The target is the cell wall assembly regulator SMI1 from Pseudomonadota.

Target sequence: MKQQWERLEAWLKANNPALLADLNPPATDAEIRELEQKLGVTLPADYVACLKVHNGQKGGSDWLFSGSEFLSSRRILDEWAIWKDLLDGGDFDGAAAESGAGIQPVWWSPKWIPFTYNGAGDHLCLDLDPATGGRSGQVITLWHDDGARKKKADSFAQWFAEFVDKTV

Starting minibinder sequence: REFERAYLRIYARMFREYVEYFLEGGDRGDIEEFREELIRRFFEEMNRLLPGDGDEPFFSEDNRPYRRLRARIEASFDRFEERYQ

Backbone model:
Amino acid sequence: MKQQWERLEAWLKANNPALLADLNPPATDAEIRELEQKLGVTLPADYVACLKVHNGQKGGSDWLFSGSEFLSSRRILDEWAIWKDLLDGGDFDGAAAESGAGIQPVWWSPKWIPFTYNGAGDHLCLDLDPATGGRSGQVITLWHDDGARKKKADSFAQWFAEFVDKTV
Amino acid sequence: REFERAYLRIYARMFREYVEYFLEGGDRGDIEEFREELIRRFFEEMNRLLPGDGDEPFFSEDNRPYRRLRARIEASFDRFEERYQ
């Protein structure tokens, strides 16, 4: 995790210093515990290691993840709460998911933890309750206007390494 | 935050109405007319949330934001219909 961040920060310093300055300080242990408690999950260790380098971004510059926001702990809770409220209000009743292998066949799950935001209501999520053949902590797509749920990586660390490789 | 929550709720309700109507098995012409009515109501609700510029609504058939979002909605309905078939 630290090695990938060193590569990314060097690239940002050279190519987009405003975005580098937009990154938050490291998440504290208390912020991580509060996040886990409010979500009702234990976050994967590789993702926690990422937040302990930077707790998302402020949001005042370009968005880090190829035009998607790198969500802070507070922003994760805000986005998750919106989807939770919609689920609890019955707004997904009758919605048909087209989930890929290893992903629960539901429109949304409280065990899908958003870590990006594209500005249009969509996310990449950490899937902490996969279906048979999936991996806990796998990265999946979440669209508000499409039932497709696709695996992008087996872990956050794999996803992040691929992102850094494509960016630098 | 408040806008995103409202947008997602309005979208989810529109899509659910569409799915329920489609599954009831109306003829093809009725489904297409109902899609147009749903899209019209969606933009009316969205325009209540987003103040325009003076007398002009934020979304109008003449502007790029409307055309882009309408195209996403139509694609969403089309993907559902293809999957159901």
């Amino acid at each position: 995790m630290k090695q990938q961040w060193e590569r990314l920060e060097a690239w940002l310093k050279a190519n987009n210093p405003a975005l580098l300055a937009d990154l938050n300080p490291p998440a504290t242990d208390a912020e991580i515990r509060e996040l886990e408690q409010k979500l009702g999950v234990t976050l994967p260790a590789d993702y926690v290691a990422c937040l302990k380098v930077h707790n998302g971004q402020k949001g005042g510059s370009d968005w880090l993840f190829s035009g998607s926001e790198f969500l802070s702990s507070r922003r994760i809770l805000d986005e998750w709460a919106i989807w939770k409220d919609l689920l609890d209000g019955g707004d997904f009743d009758g919605a048909a998911a087209e989930s890929g292998a290893g992903i629960q066949p539901v429109w949304w799950s409280p065990k899908w933890i958003p870590f990006t935001y594209n500005g249009a209501g969509d996310h990449l999520c950490l899937d902490l309750d996969p279906a048979t053949g999936g991996r806990s902590g796998q990265v999946i797509t979440l669209w508000h206007d499409d039932g497709a749920r696709k695996k992008k990586a087996d872990s956050f660390a794999q996803w992040f390494a691929e992102f850094v490789d494509k960016t630098v | 935050r408040e806008f995103e929550r409202a947008y997602l709720r309005i979208y989810a309700r529109m899509f659910r109405e569409y799915v329920e109507y489609f599954l009831e098995g109306g003829d093809r012409g009725d489904i297409e007319e109902f899609r147009e009515e749903l899209i019209r109501r969606f933009f009316e609700e969205m325009n209540r949330l987003l103040p325009g510029d003076g007398d002009e609504p934020f979304f109008s058939e003449d502007n790029r934001p409307y055309r882009r979002l309408r195209a996403r909605i139509e694609a969403s309905f089309d993907r559902f219909e293809e999957r159901y078939q």

All structures and binding outcomes described here are computed predictions, and none has been measured.

## Variant 1: A12F

Ala12, on the binder's first helix, only grazes the target's Asp91. Against the starting design, which is the first reference, A12F is predicted to be advantageous. The new ring packs against the target's Trp83, Leu86, Phe92, Trp107 and His144. It probably fills a largely hydrophobic hollow that a methyl group leaves empty. This variant becomes the reference.

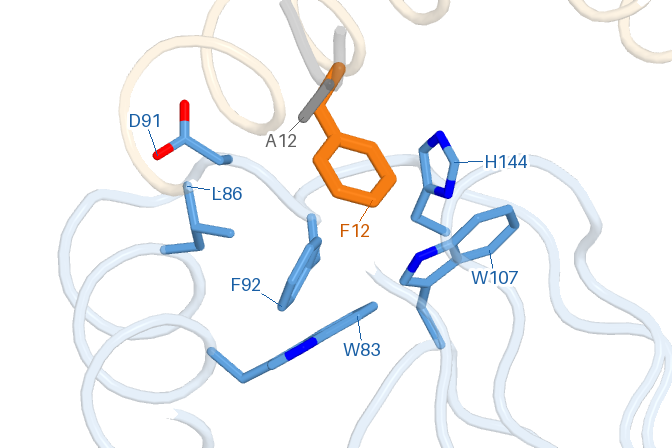
A12F, with the old side chain in gray, the new one in orange, and the target's Trp83, Leu86, Asp91, Phe92, Trp107 and His144 in blue. Only one of the repeated predictions is pictured each time, with dashes for its possible hydrogen bonds; only those that persist from model to model count as bonds in the text.

## Variant 2: R64E

Arg64, on the binder's third helix, has no lasting contact with the target. Reversing its charge is predicted to be tolerated. Glu64 makes no steady contact either, which likely explains the indifference, and the reference stays as it is.

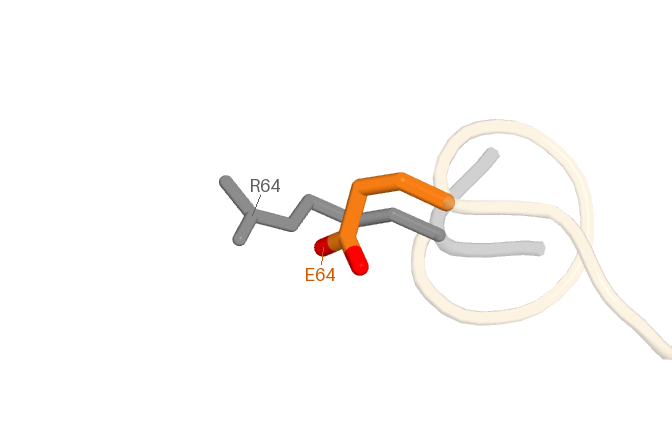
R64E, with no target residue near enough to draw.

## Variant 3: R79L

On the same helix, Arg79 hydrogen-bonds to the backbone of the target's Asp145, and packs and forms a salt bridge with Asp146. The predicted effect of R79L is strongly negative. The complex can no longer be modelled with confidence, so no new contacts can be described. Leucine offers neither charge nor side-chain hydrogen bonds, and this acidic loop probably needs such a partner. Arg79 stays.

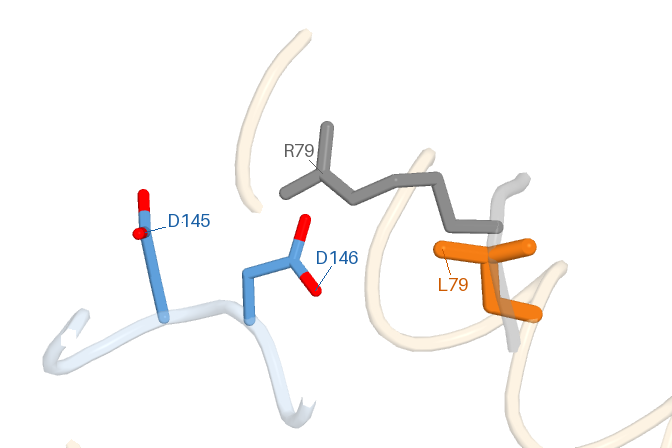
R79L beside the target's Asp145 and Asp146.

## Variant 4: Y11R

Tyr11, in the binder's first helix, rests against the target's His144 and Asp145. Y11R leaves predicted binding about the same. Arg11 still packs on His144 and adds a salt bridge to Asp145. Elsewhere, the binder's Phe12 trades the target's His144 for Asp91 and Ala95, while Arg16 and Arg79 lose hydrogen bonds to the target's backbone. Gains and losses may simply cancel, and the edit is not kept.

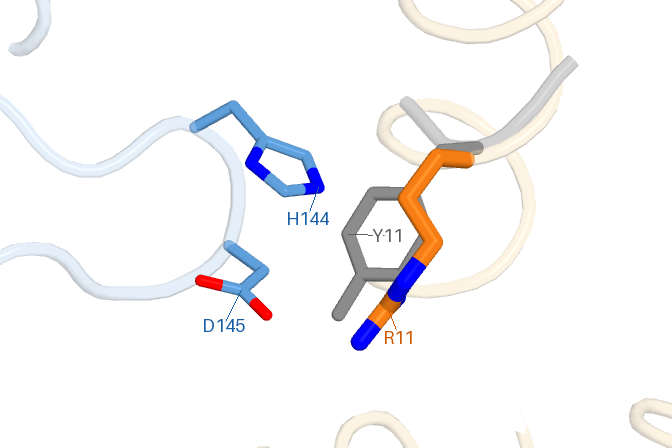
Y11R beside the target's His144 and Asp145.

## Variant 5: R83M

Near the end of the binder's third helix, Arg83 packs on the target's Glu98 and forms salt bridges with Glu98 and Asp146. R83M is predicted to be damaging. Methionine packs against the target's Ala96 and Glu98 but cannot pair with a carboxylate. Charge therefore seems to matter more here than nonpolar contact, and the reference keeps Arg83.

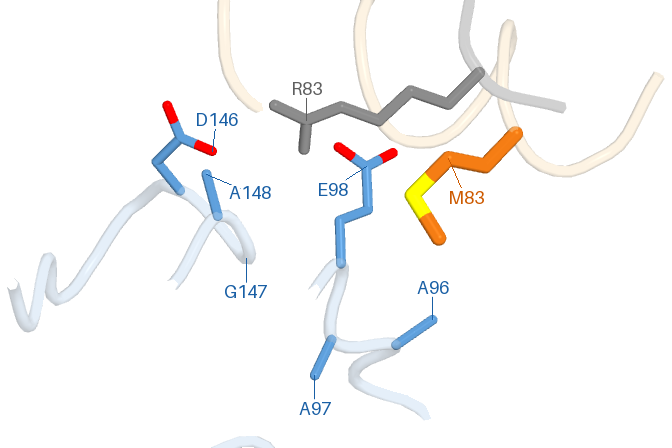
R83M among the target's Ala96, Glu98, Asp146 and their neighbors.

## Variant 6: R16Q

The binder's Arg16, on the first helix, hydrogen-bonds to the backbone of the target's Gly90. For R16Q, the predicted effect is positive. Gln16 bonds to the backbone of Gly94 instead. The binder's Leu8 gains packing on the target's Trp83, and Phe12 moves from His144 toward Asp91 and Ala95, although Arg79 gives up some contact with the acidic loop.

The shorter amide may fit the Gly94 loop more comfortably. The Phe12 shift is unlikely to be the whole explanation, since it also accompanies Y11R without benefit. This variant is the new reference.

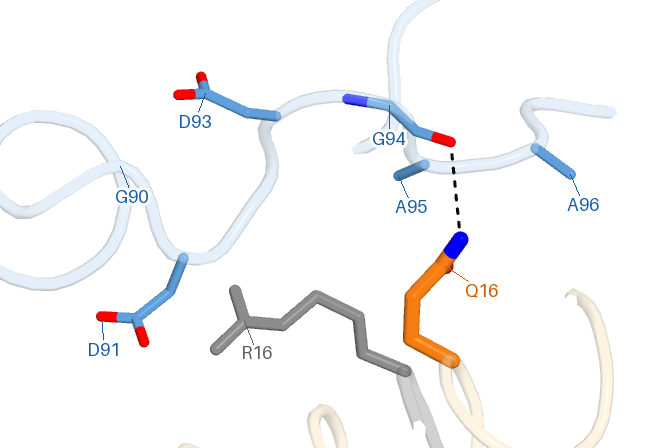
R16Q beside the target loop that includes Gly90, Asp91, Gly94 and Ala95.

## Variant 7: F15Y

Phe15, also on the binder's first helix, packs against the target's Trp107. Adding a hydroxyl through F15Y is predicted to be advantageous. Tyr15 keeps the same packing with no clear new interaction, so the contacts do not explain the gain. A polar tip may suit the acidic surroundings better than a bare ring does. The edit is carried forward.

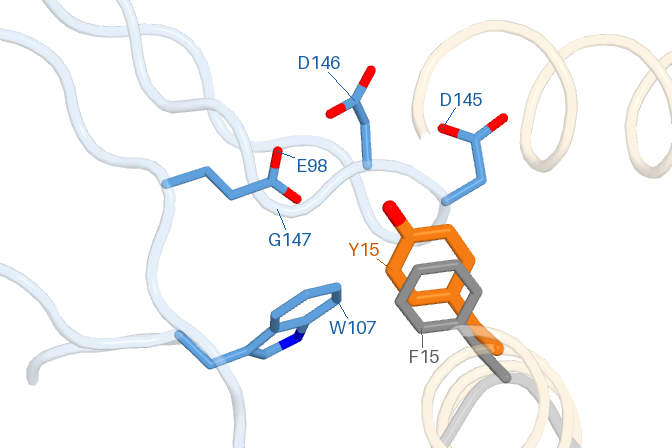
F15Y with the target's Glu98, Trp107, Asp145, Asp146 and Gly147.

## Variant 8: L23R

Leu23, late in the binder's first helix, does not consistently touch the target. L23R makes little predicted difference. Arg23 just brushes the target's Ala96 and finds no acidic partner, probably because it lies at the fringe of the site. The reference is unchanged.

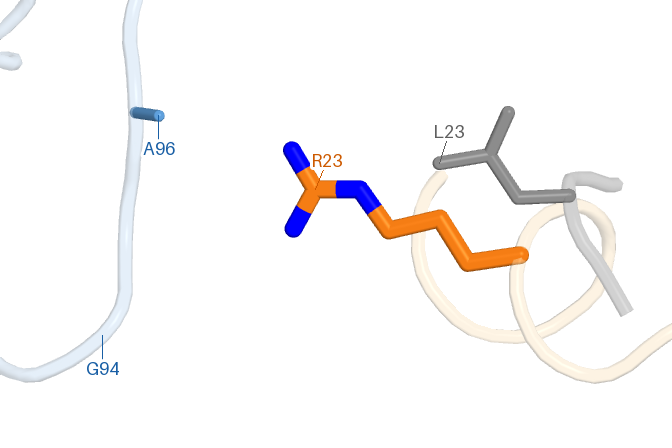
L23R near the target's Gly94 and Ala96.

## Variant 9: Y11S+E24A+P51A+Y84N

Of these binder residues, only Tyr11 steadily touches the target, packing on His144 and Asp145. Glu24 lies in the first helix, Pro51 in a loop and Tyr84 in the third helix. Together, the edits have a positive predicted effect.

Ser11 makes only glancing contact with its old partners, and the other new residues remain uninvolved. The binder's Tyr15 now hydrogen-bonds to the target's Glu98 and packs on Glu98 and Asp145, while Ser76 and Arg79 lose interactions with Asp145. A smaller residue at 11 may give Tyr15 room to settle, but no edit can be credited individually. All four enter the reference.

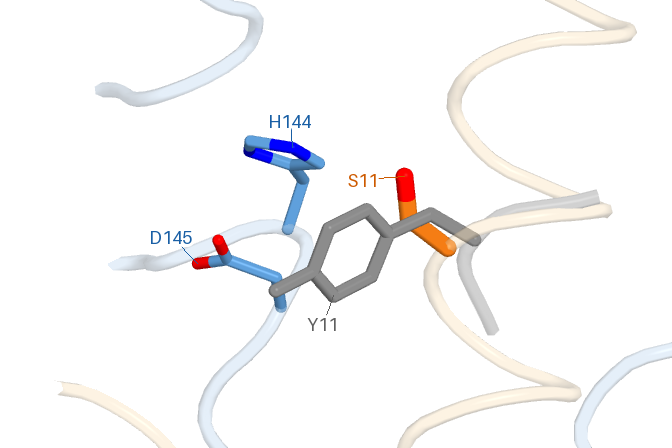
Y11S beside the target's His144 and Asp145.

## Variant 10: Y7F+F12T+R13E+R72N

In the binder's first helix, Tyr7 packs on and hydrogen-bonds to the target's His144, Phe12 packs on Asp91, Phe92, Ala95 and Trp107, and Arg13 pairs with Asp91. From the third helix, Arg72 forms salt bridges with the target's Asp122 and Asp145. This combination is predicted to be severely damaging.

Phe7 keeps the packing but not the hydrogen bond. Thr12 still touches Phe92 and Trp107 and bonds to the His144 backbone, but loses Asp91 and Ala95. Glu13 puts a negative charge beside Asp91, and Asn72 scarcely reaches Asp145. The binder's Arg9 also loses its salt bridge to Asp91, and Tyr15 lets go of Glu98. Lost charge pairing and thinner packing are both plausible causes, and none of the edits is kept.

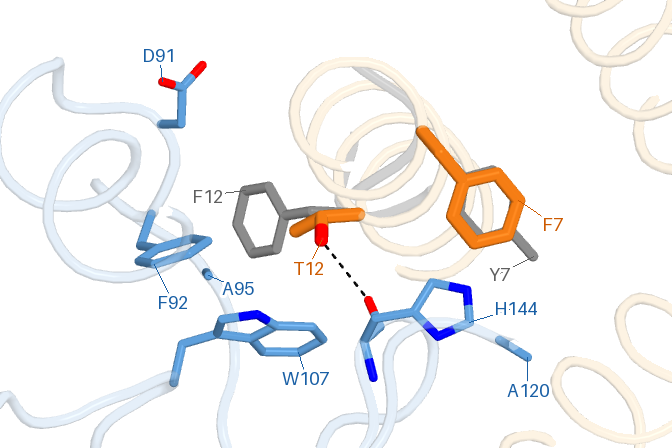
F12T and Y7F with the target's Asp91, Phe92, Ala95, Trp107, Ala120 and His144.

## Variant 11: E4I+Y7F+F12L+R83H

Early in the binder's first helix, Glu4 packs on the target's Ile82 and Tyr117, close to the like-charged Glu79. Tyr7 bonds to His144, Phe12 occupies the hollow by Phe92 and Trp107, and Arg83 pairs with Glu98 and Asp146. The predicted effect is negative.

Ile4 removes the like-charge approach but retains only Ile82. Phe7 again cannot form the hydrogen bond, Leu12 keeps the hydrophobic contacts but loses Asp91, and His83 hardly meets Glu98. The binder's Tyr15 also leaves Glu98. New polar links from its Gln16, Ser76 and Arg79 apparently do not compensate. Losing Arg83 is a reasonable suspect given R83M, though the other edits may contribute. The reference stands.

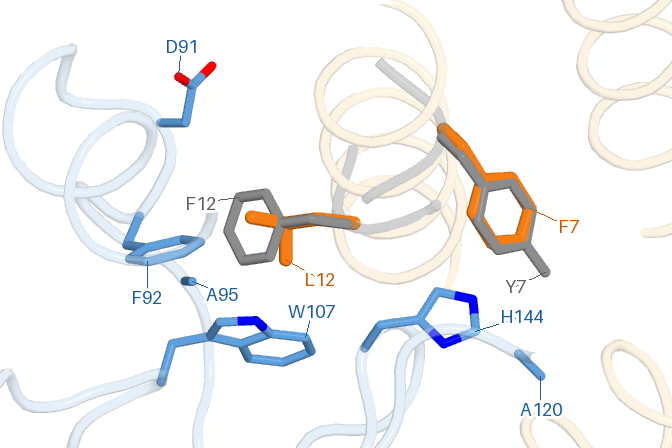
F12L and Y7F with the target's Asp91, Phe92, Ala95, Trp107, Ala120 and His144.

## Variant 12: D30E

Asp30 belongs to the binder's second helix and makes no steady target contact. Lengthening it to glutamate is predicted to be tolerated. Glu30 keeps the charge and also stays out of the interface. The binder's Arg5 gains packing on the target's Asp85 and Arg9 loses it on Leu86, with no evident net effect. The edit is not adopted.

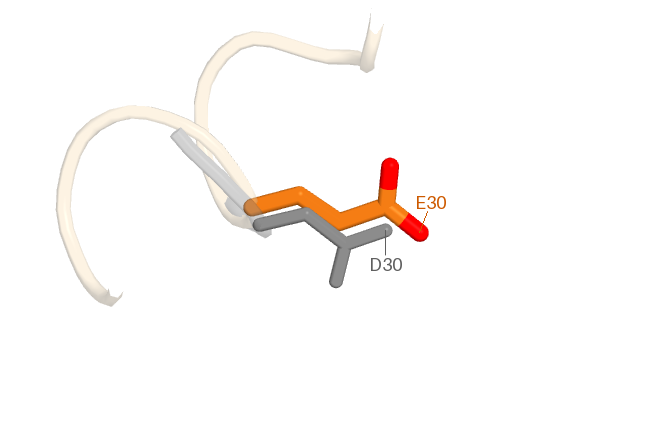
D30E, with no target residue within drawing range.

## Variant 13: R1Q+E4K+F12W+Q16L

Arg1, at the binder's N-terminus, pairs with the target's Asp78 and packs on Ile82. Glu4 touches Ile82 and Tyr117 near Glu79, Phe12 sits against Phe92 and Trp107, and Gln16 bonds to the Gly94 backbone. The set has a strongly negative predicted effect.

Gln1 keeps Ile82 but loses the salt bridge. Lys4 pairs with Glu79, yet approaches the target's positive Arg75 and leaves Tyr117. Trp12 retains the phenylalanine's partners and adds a bond to the Asp91 backbone, while Leu16 loses steady contact altogether. The lost polar links, or strain from the bulkier indole, could be responsible, but these causes cannot be separated. The variant is set aside.

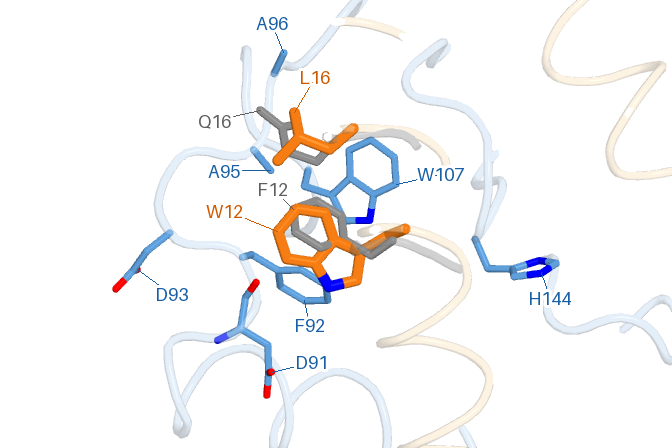
F12W and Q16L with target residues including Asp91, Phe92, Ala95, Ala96, Trp107 and His144.

## Variant 14: E74F

Glu74, on the binder's third helix, has no regular partner on the target. The predicted effect of E74F is neutral. Phe74 finds no partner either, so its hydrophobic ring presumably has nothing to contribute. The reference keeps Glu74.

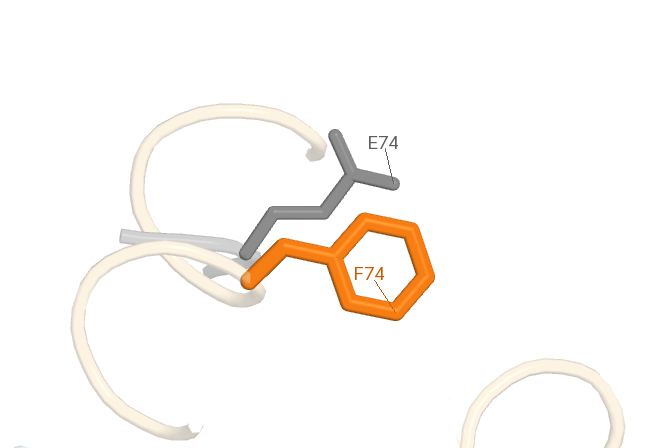
E74F, with no target residue close enough to show.

## Variant 15: E17A

Glu17 follows Gln16 in the binder's first helix but does not steadily engage the target. E17A is predicted to be tolerated, with no gain. Ala17 is equally uninvolved, probably because consecutive helix residues point in different directions. The reference is retained.

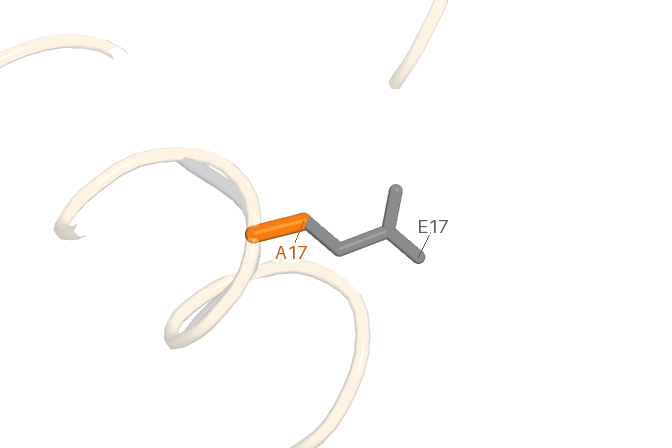
E17A, with no target residue near enough to appear.

## What the predictions favor

The best design is variant 9, which carries Y11S+A12F+F15Y+R16Q+E24A+P51A+Y84N. Its interface is confidently modelled, and its predicted binding is far better than that of the starting design.

Final sequence: REFERAYLRISFRMYQEYVEYFLAGGDRGDIEEFREELIRRFFEEMNRLLAGDGDEPFFSEDNRPYRRLRARIEASFDRFEERNQ

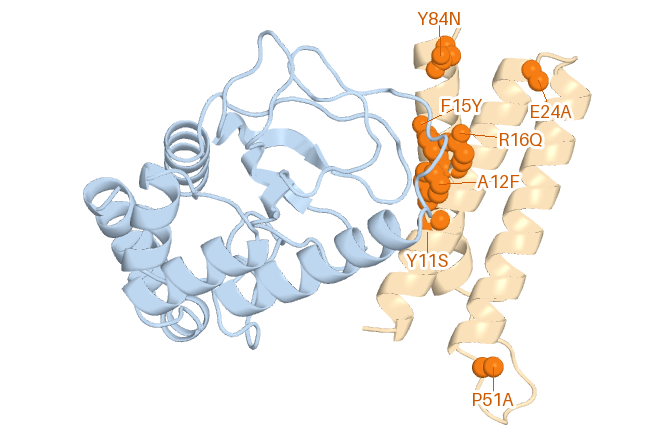
The final complex, with the target in pale blue, the binder in pale orange and the side chains that differ from the start as orange spheres.

The predictions favor a hydrophobic center ringed by polar and positive side chains. On the binder's first helix, Leu8 packs on the target's Trp83, Leu86 and His144, and Phe12 covers Phe92, Ala95 and Trp107. Phenylalanine clearly outperforms alanine at 12. Threonine, leucine and tryptophan appear only in unfavorable combinations, so their individual costs are unknown. Position 15 favors tyrosine, which packs on the target's Trp107 and hydrogen-bonds to Glu98 and the Gly147 backbone. Position 16 favors glutamine, bonded to the Gly94 backbone, while position 11 can be small.

The target's acidic residues call for positive partners. The strongest evidence is for the binder's Arg79, paired with Asp146, and Arg83, paired with Glu98 and Asp146, since a nonpolar replacement at either is predicted to be damaging. Other salt bridges join the binder's Arg1 to Asp78, Arg5 to Asp85, Arg9 and Arg13 to Asp91, and Arg72 to Asp122 and Asp145. These and the hydrogen bond from the binder's Tyr7 to His144 look worth keeping, though none is tested alone.

The predictions argue against stripping these charges, placing an acid beside the target's Asp91, or shrinking the side chain at 12. They also show that extra arginine is no automatic gain, and that single edits at binder positions 17, 23, 30, 64 and 74, at or beyond the edge of the site, change little.